# A nanobody against a cyanobacterial riboflavin kinase domain

The nanobody covers a largely nonpolar helical patch and a neighboring acidic loop on its target, a riboflavin kinase domain-containing protein from Cyanophyceae. All structures and binding outcomes here are computed predictions, and none comes from an experiment.

Target sequence: MTSLRWHSAVLLAGHGVASGQALDRAEPRLSPYPKGTIAMQTPFFAALGLDLSPYWPGTLNLSFSPAELQLTNADYLFPDLEWTDLHPPETFSFWKVRLRSVGLLDFDVPGLVYRPHPETKIRHWQNTSVLEILAPYLDGVCLGQRLEIGVNPDAIKVLDSSLS

Starting nanobody: QVQLQESGGGLVQPGGSLRLSCIASGRTSSINLMGWFRQVPGKERTFVSGIMLRSGSTYYVNSVKGRFTISRDRAKNTVYLQMNSLKPEDTAVYYCAALSSAEMEFYWGQGTQVTVSS

Folding the sequences together gives this model.
Amino acid sequence: MTSLRWHSAVLLAGHGVASGQALDRAEPRLSPYPKGTIAMQTPFFAALGLDLSPYWPGTLNLSFSPAELQLTNADYLFPDLEWTDLHPPETFSFWKVRLRSVGLLDFDVPGLVYRPHPETKIRHWQNTSVLEILAPYLDGVCLGQRLEIGVNPDAIKVLDSSLS
Amino acid sequence: QVQLQESGGGLVQPGGSLRLSCIASGRTSSINLMGWFRQVPGKERTFVSGIMLRSGSTYYVNSVKGRFTISRDRAKNTVYLQMNSLKPEDTAVYYCAALSSAEMEFYWGQGTQVTVSS
Repeated sequence: MTSLRWHSAVLLAGHGVASGQALDRAEPRLSPYPKGTIAMQTPFFAALGLDLSPYWPGTLNLSFSPAELQLTNADYLFPDLEWTDLHPPETFSFWKVRLRSVGLLDFDVPGLVYRPHPETKIRHWQNTSVLEILAPYLDGVCLGQRLEIGVNPDAIKVLDSSLS
Repeated sequence: QVQLQESGGGLVQPGGSLRLSCIASGRTSSINLMGWFRQVPGKERTFVSGIMLRSGSTYYVNSVKGRFTISRDRAKNTVYLQMNSLKPEDTAVYYCAALSSAEMEFYWGQGTQVTVSS
């Protein structure tokens, strides 16, 4: 049994969604890059033992700002995956997490942190404040909403930046 | 349009070795990735090992790392799984698998039985 450590984070729009505050008017299913890229990658992950079918094929971006993140000990690591002829091989890491609502407790669902590595560097930690997460489709979530994410504390650390 | 033929299964004692082979035929030029899954009766098929055919990059489930080695012979359209230090827990039907990303198709062989028992 992994004992989860829960952290609060703010839902950002994914990359390429410029008008996040208009989510209720925008096509929330239109994600300019995650849907196409992840869908193309999915058969490769499945062929290597990671079934992404339970997840919506687009990421949620959760911000922990101003805290920084340290990621190590990925649950899945796929070095140098040749998923397209258009780009050099890419390395991907995934971490199992859980997502749950805050306040009105309507969901508690599994998630996967999705992390394509920078080109030649395989770093198991990063000093950024944002995670990209695959989850089942979450109806009704809004930009700027706080969610809680449950992590394995030996793999994902939220580094408190509360300096006096 | 791709056919996979496994061979090399059998009965072996714990600590023994087997070498599985999988030959691909048909429209093989679009195959990017080949590998092995295994299935115990009553359970779902699980990943064992894979290899990117062009680069030779290899992938293993943790339970077989250090014991199993996947390799390829591109001239023969063949992938091998060398299984050393076999354990009773490795007993399963082993299926060869191939992915053609251009056709978005995943192909399976018929399976070969591996039995590890005293």

Numbering runs sequentially along each chain, without antibody conventions. Each round makes replacements in the nanobody and compares the variant with the parent sequence, the best design so far.

## Round 1: L33W/Y59H/S101F

L33 rests on target A47 and L48, and S101 on target F44. Y59 lies against target L48, F78 and P79 and hydrogen-bonds to the backbone of P79 and D80.

This combination is worth a look, because it is predicted to impair binding severely. No reliable placement emerges. Two enlarged side chains may crowd the helix, and histidine may not reproduce tyrosine's contacts.

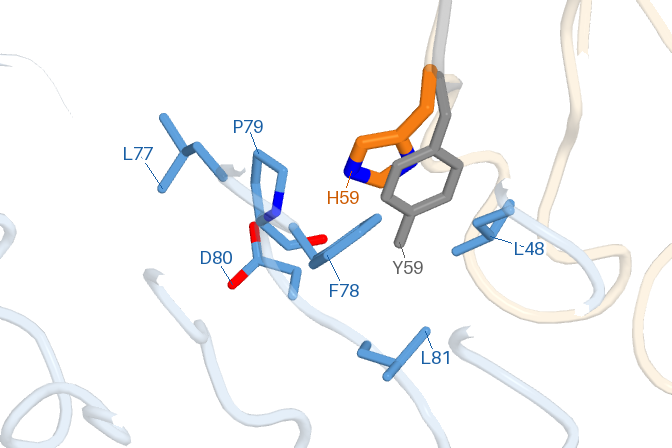
Y59H overlaid on the parent's pose near target L48, F78 and P79, with the old side chain gray, the new orange and target residues blue. The close-ups each come from a single predicted structure, whose polar contacts are dashed; the discussion ignores those that don't recur across predictions.

## Round 2: M52L

M52, in CDR2, lies against target E82.

The variant's engagement with the target likely fades sharply, and its position is uncertain. Leucine is also hydrophobic, but its branched chain may fit less readily than flexible methionine.

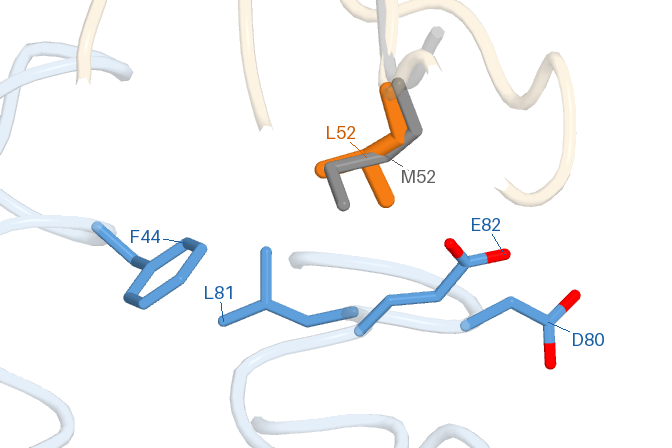
M52L overlaid on the parent's pose near target L81 and E82.

## Round 3: M104R/E105K/F106Q

In CDR3, M104 touches target P43, F106 touches target A47, and E105 has no lasting partner.

The modelled interface binds far better, and this variant becomes the parent sequence. Q106 keeps the A47 contact, while R104 and K105 hold no steady ones. Added positive charge may suit the acidic surface nearby, but the contacts do not explain the gain, and no single replacement can be credited.

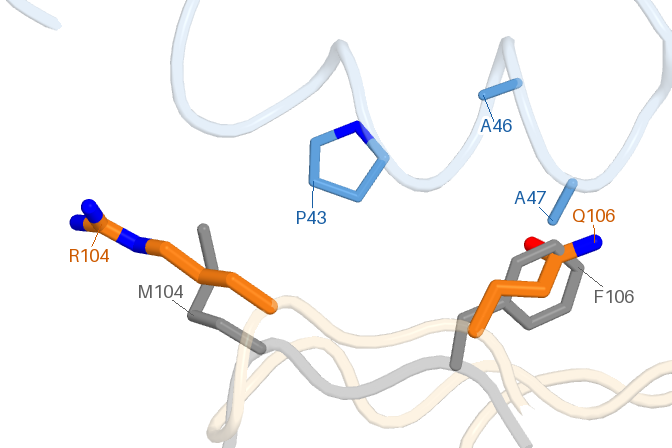
M104R and F106Q beside target P43, A46 and A47.

## Round 4: N32R/M52P/R54F

N32 touches target F44, M52 touches target E82, and R54 forms a salt bridge with target D85.

Predicted binding drops steeply. R32 meets F44 and forms salt bridges with E82 and D85, P52 meets target L48, and F54 rests on E82. Despite some further gains, Y59 loses its hydrogen bond to target P79, and F37 and Q106 leave target A47. The new salt bridges seemingly cannot offset the disturbed fit.

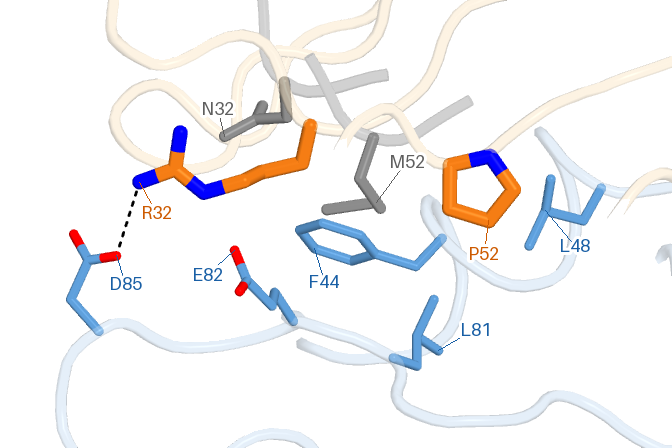
N32R and M52P with target F44, L48, E82 and D85.

## Round 5: L33T/Y59L/L99F

L33 and Y59 share target L48, while L99 covers target P43, F44 and A47.

The variant's engagement likely weakens greatly, leaving no dependable binding geometry. Threonine offers less nonpolar surface, leucine lacks tyrosine's hydroxyl, and phenylalanine adds bulk; any could contribute.

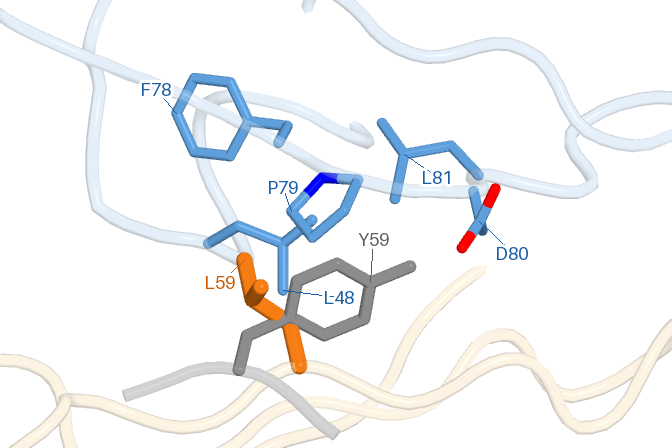
Y59L beside target L48, F78 and P79.

## Round 6: M52L

The replacement at M52, which still touches target E82, now meets the revised CDR3.

The interface is predicted to bind far worse, again without a settled arrangement. The CDR3 changes apparently do not compensate for leucine here.

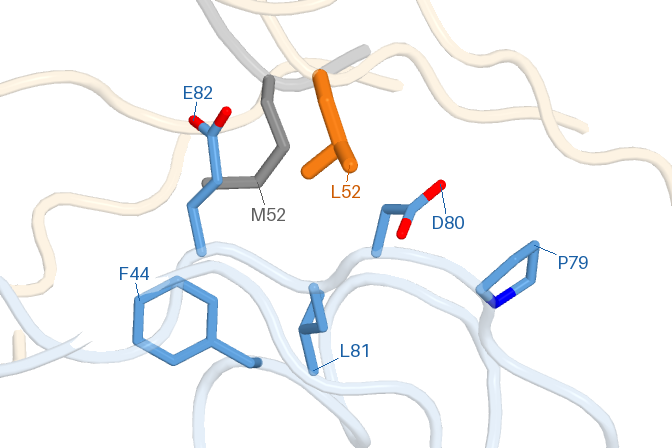
M52L beside target D80, L81 and E82.

## Round 7: N32S/R54D/Y59F

N32 contacts target F44, R54 pairs with target D85, and Y59 hydrogen-bonds to the target loop's backbone.

This set is instructive, because it sharply impairs computed binding. The nanobody cannot be placed with confidence. Aspartate may repel the acidic loop, and phenylalanine lacks the hydrogen-bonding hydroxyl, though neither effect is isolated.

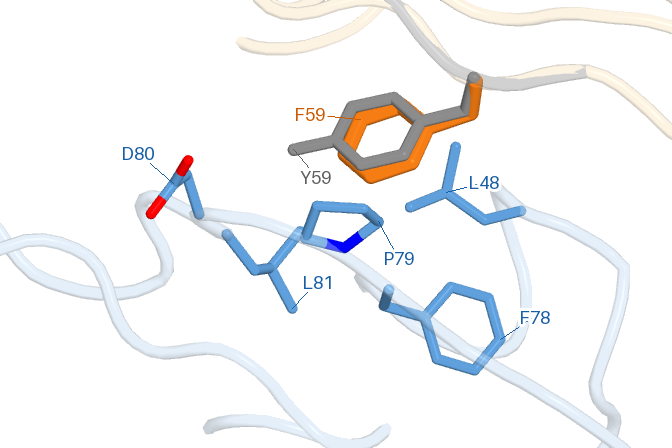
Y59F overlaid on the parent's pose near target F78, P79 and D80.

## Round 8: N32A

N32, in CDR1, sets a polar amide against the ring of target F44.

The variant's engagement likely intensifies, a clear gain that makes it the parent sequence. A32 only grazes F44, and S101 slips away from that ring, while R104 gains contact with target M40. Removing an amide from a nonpolar surface may lower the cost of shedding water or let CDR3 settle differently.

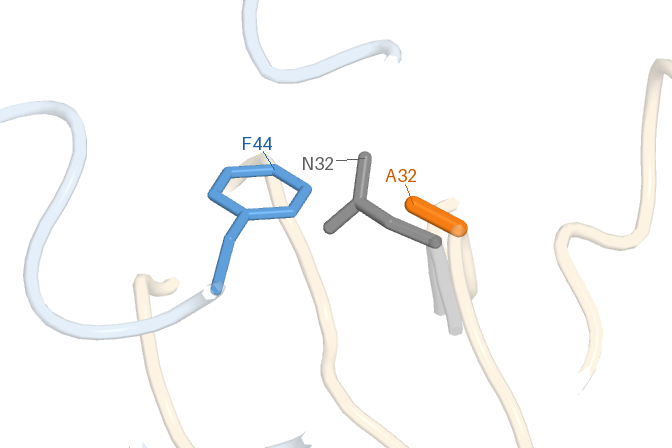
N32A beside target F44.

## Round 9: L99I/R104E/Q106F

L99 covers target P43, F44 and A47, and Q106 touches A47. R104 now lies along target M40 and P43 and hydrogen-bonds to the backbone of target A39.

The modelled interface binds much worse, with no trustworthy placement. Glutamate reverses the charge and cannot donate arginine's hydrogen bond, while isoleucine's different branching may also matter.

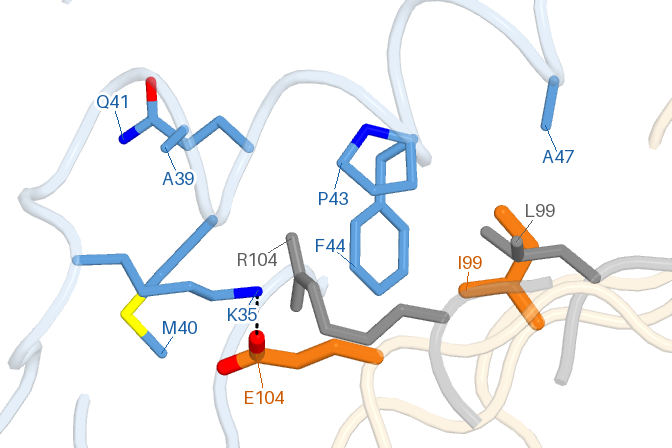
L99I and R104E near target A39, M40, P43 and F44.

## Round 10: G50D/L99R/R104N

G50 brushes target L48, while L99 and R104 both meet target P43.

The combination merits attention, because it is expected to impair binding heavily. Its orientation is unresolved. Two new charges would face nonpolar surface, and asparagine may be too short to reach target A39.

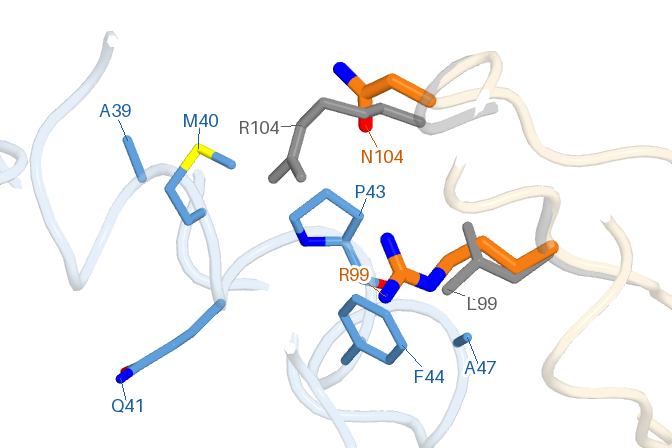
L99R and R104N overlaid on the parent's pose near target A39, P43 and F44.

## Round 11: M52L

M52 still contacts target E82, now in a parent sequence carrying A32.

The variant's engagement likely fades, plainly but less steeply than before. This time L52 has a defined position against target L81 and E82. The extra contact brings no net benefit, so methionine's shape or flexibility may matter more.

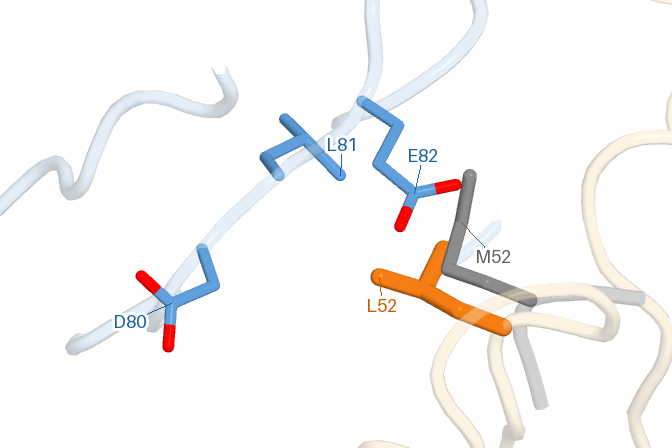
M52L in the A32 background, beside target D80, L81 and E82.

## Round 12: L99N

L99 spans target P43, F44 and A47 on the helix.

The predicted interface binds far worse, and no convincing complex forms. Asparagine is close in size but polar, so this single replacement suggests that the position needs a hydrophobic side chain.

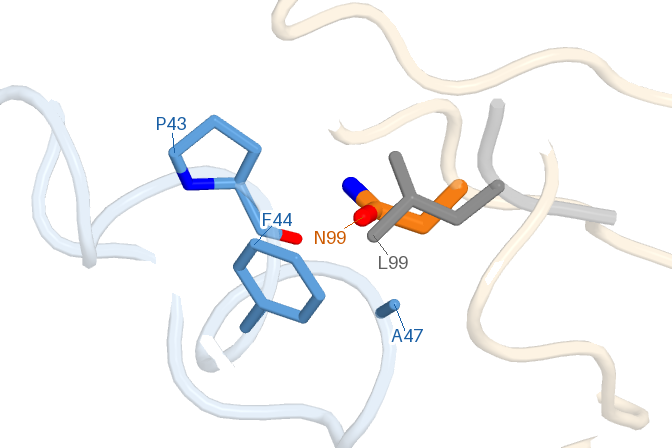
L99N beside target P43, F44 and A47.

## Round 13: Y59P

Y59 links target L48 with F78 and P79 and hydrogen-bonds to the P79 backbone.

Y59P is worth examining, because it greatly impairs predicted binding. Of those partners P59 keeps only L48, and the nanobody shifts. L33 trades target A47 for F44, M52 leaves target E82 for L48 and F78, and R54 loses its salt bridge. Tyrosine probably holds the interface in register, although proline may also distort the backbone.

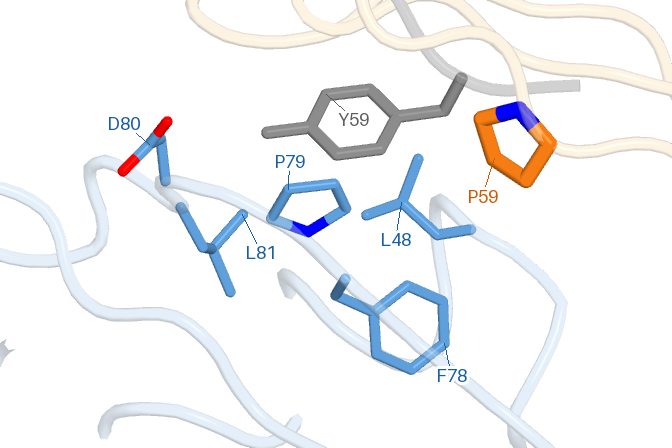
Y59P near target L48, F78 and P79.

## Round 14: L33Y/G50R/S101F

L33 rests on target A47 and L48; G50 and S101 lightly touch target L48 and F44, respectively.

The variant's engagement likely falls away steeply, and its placement is doubtful. All three side chains grow, plausibly beyond the available space.

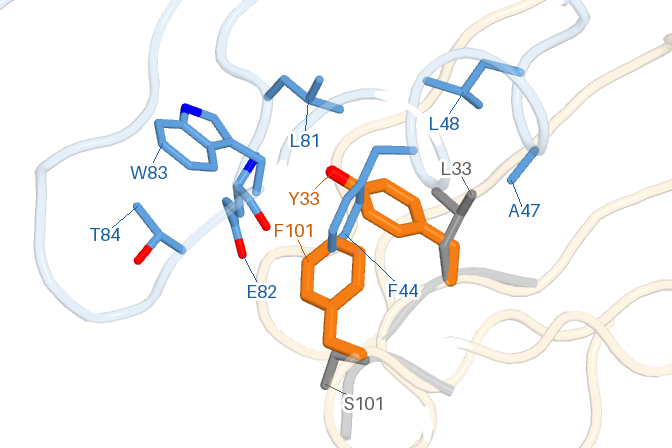
L33Y and S101F overlaid on the parent's pose near target F44, A47 and L48.

## Round 15: G50Y/Y59L/Q106I

G50 grazes target L48, Y59 reaches from there to target P79, and Q106 contacts target A47.

The computed interface binds far worse and lacks a well-defined geometry. Losing Y59 could suffice, as round 13 suggests, but a ring at position 50 may also clash.

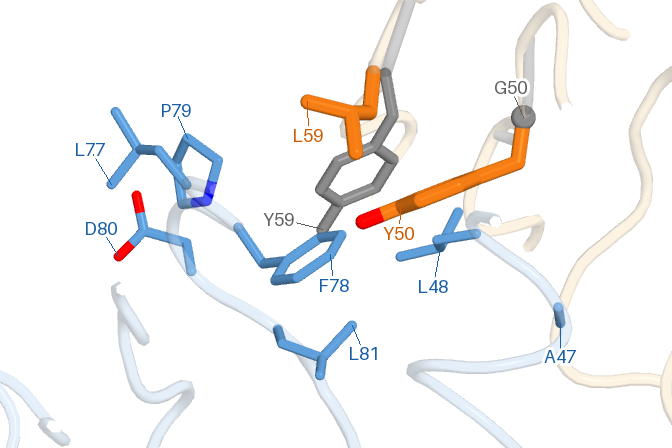
Y59L and G50Y overlaid on the parent's pose near target L48, F78 and P79.

## Round 16: L33Y/S55Q/L99F

L33 and L99 share target A47, and S55 hydrogen-bonds to target E82.

This set repays a look, because it is predicted to impair binding badly. No firm arrangement is found. Two rings may crowd the helix, and glutamine may overshoot serine's partner.

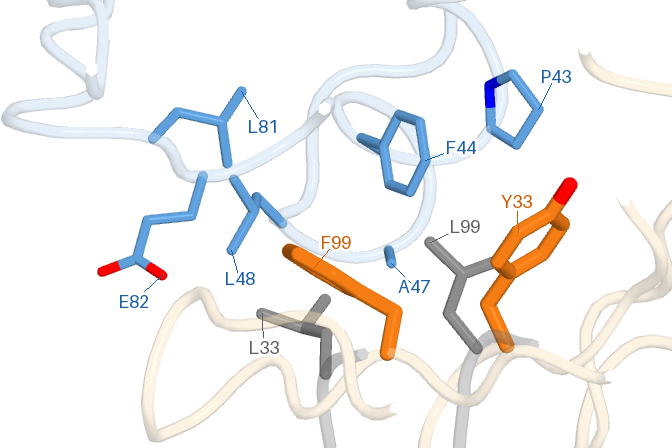
L99F and L33Y near target P43, F44, A47 and L48.

## What the target wants from a binder

The best design, from round 8, carries N32A/M104R/E105K/F106Q. It is predicted to bind far better than the start, with moderate confidence in its interface.

Final nanobody: QVQLQESGGGLVQPGGSLRLSCIASGRTSSIALMGWFRQVPGKERTFVSGIMLRSGSTYYVNSVKGRFTISRDRAKNTVYLQMNSLKPEDTAVYYCAALSSAERKQYWGQGTQVTVSS

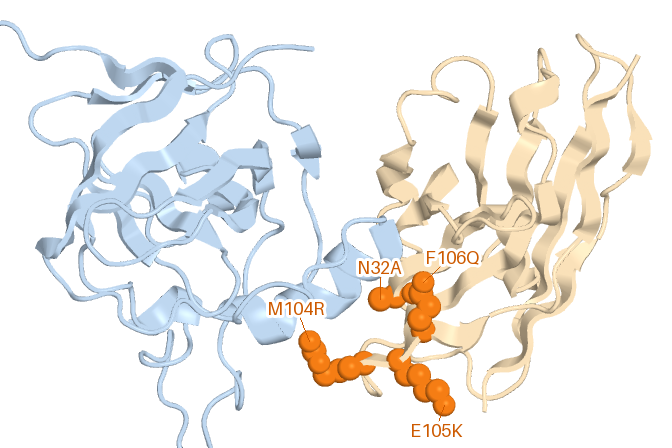
The final complex, with the target pale blue, the nanobody pale orange and side chains that differ from the start as orange spheres.

Against the target helix, the predictions favor nonpolar side chains: leucine at binder positions 33 and 99 and a small alanine at 32. Framework F37 and F47 also contact target A47 and L48, respectively, but remain untested. At the target loop, the predictions favor Y59 against F78 and P79 and M52 against E82, with S55 hydrogen-bonding to E82 and R54 pairing with D85. R104, K105 and Q106 are favored as a group, with the arginine reaching the target A39 backbone.

Single replacements argue against asparagine at 99, proline at 59 and leucine at 52. Combined replacements suggest, less firmly, avoiding bulk at 33, 50, 99 and 101 and negative charge at 50, 54 and 104.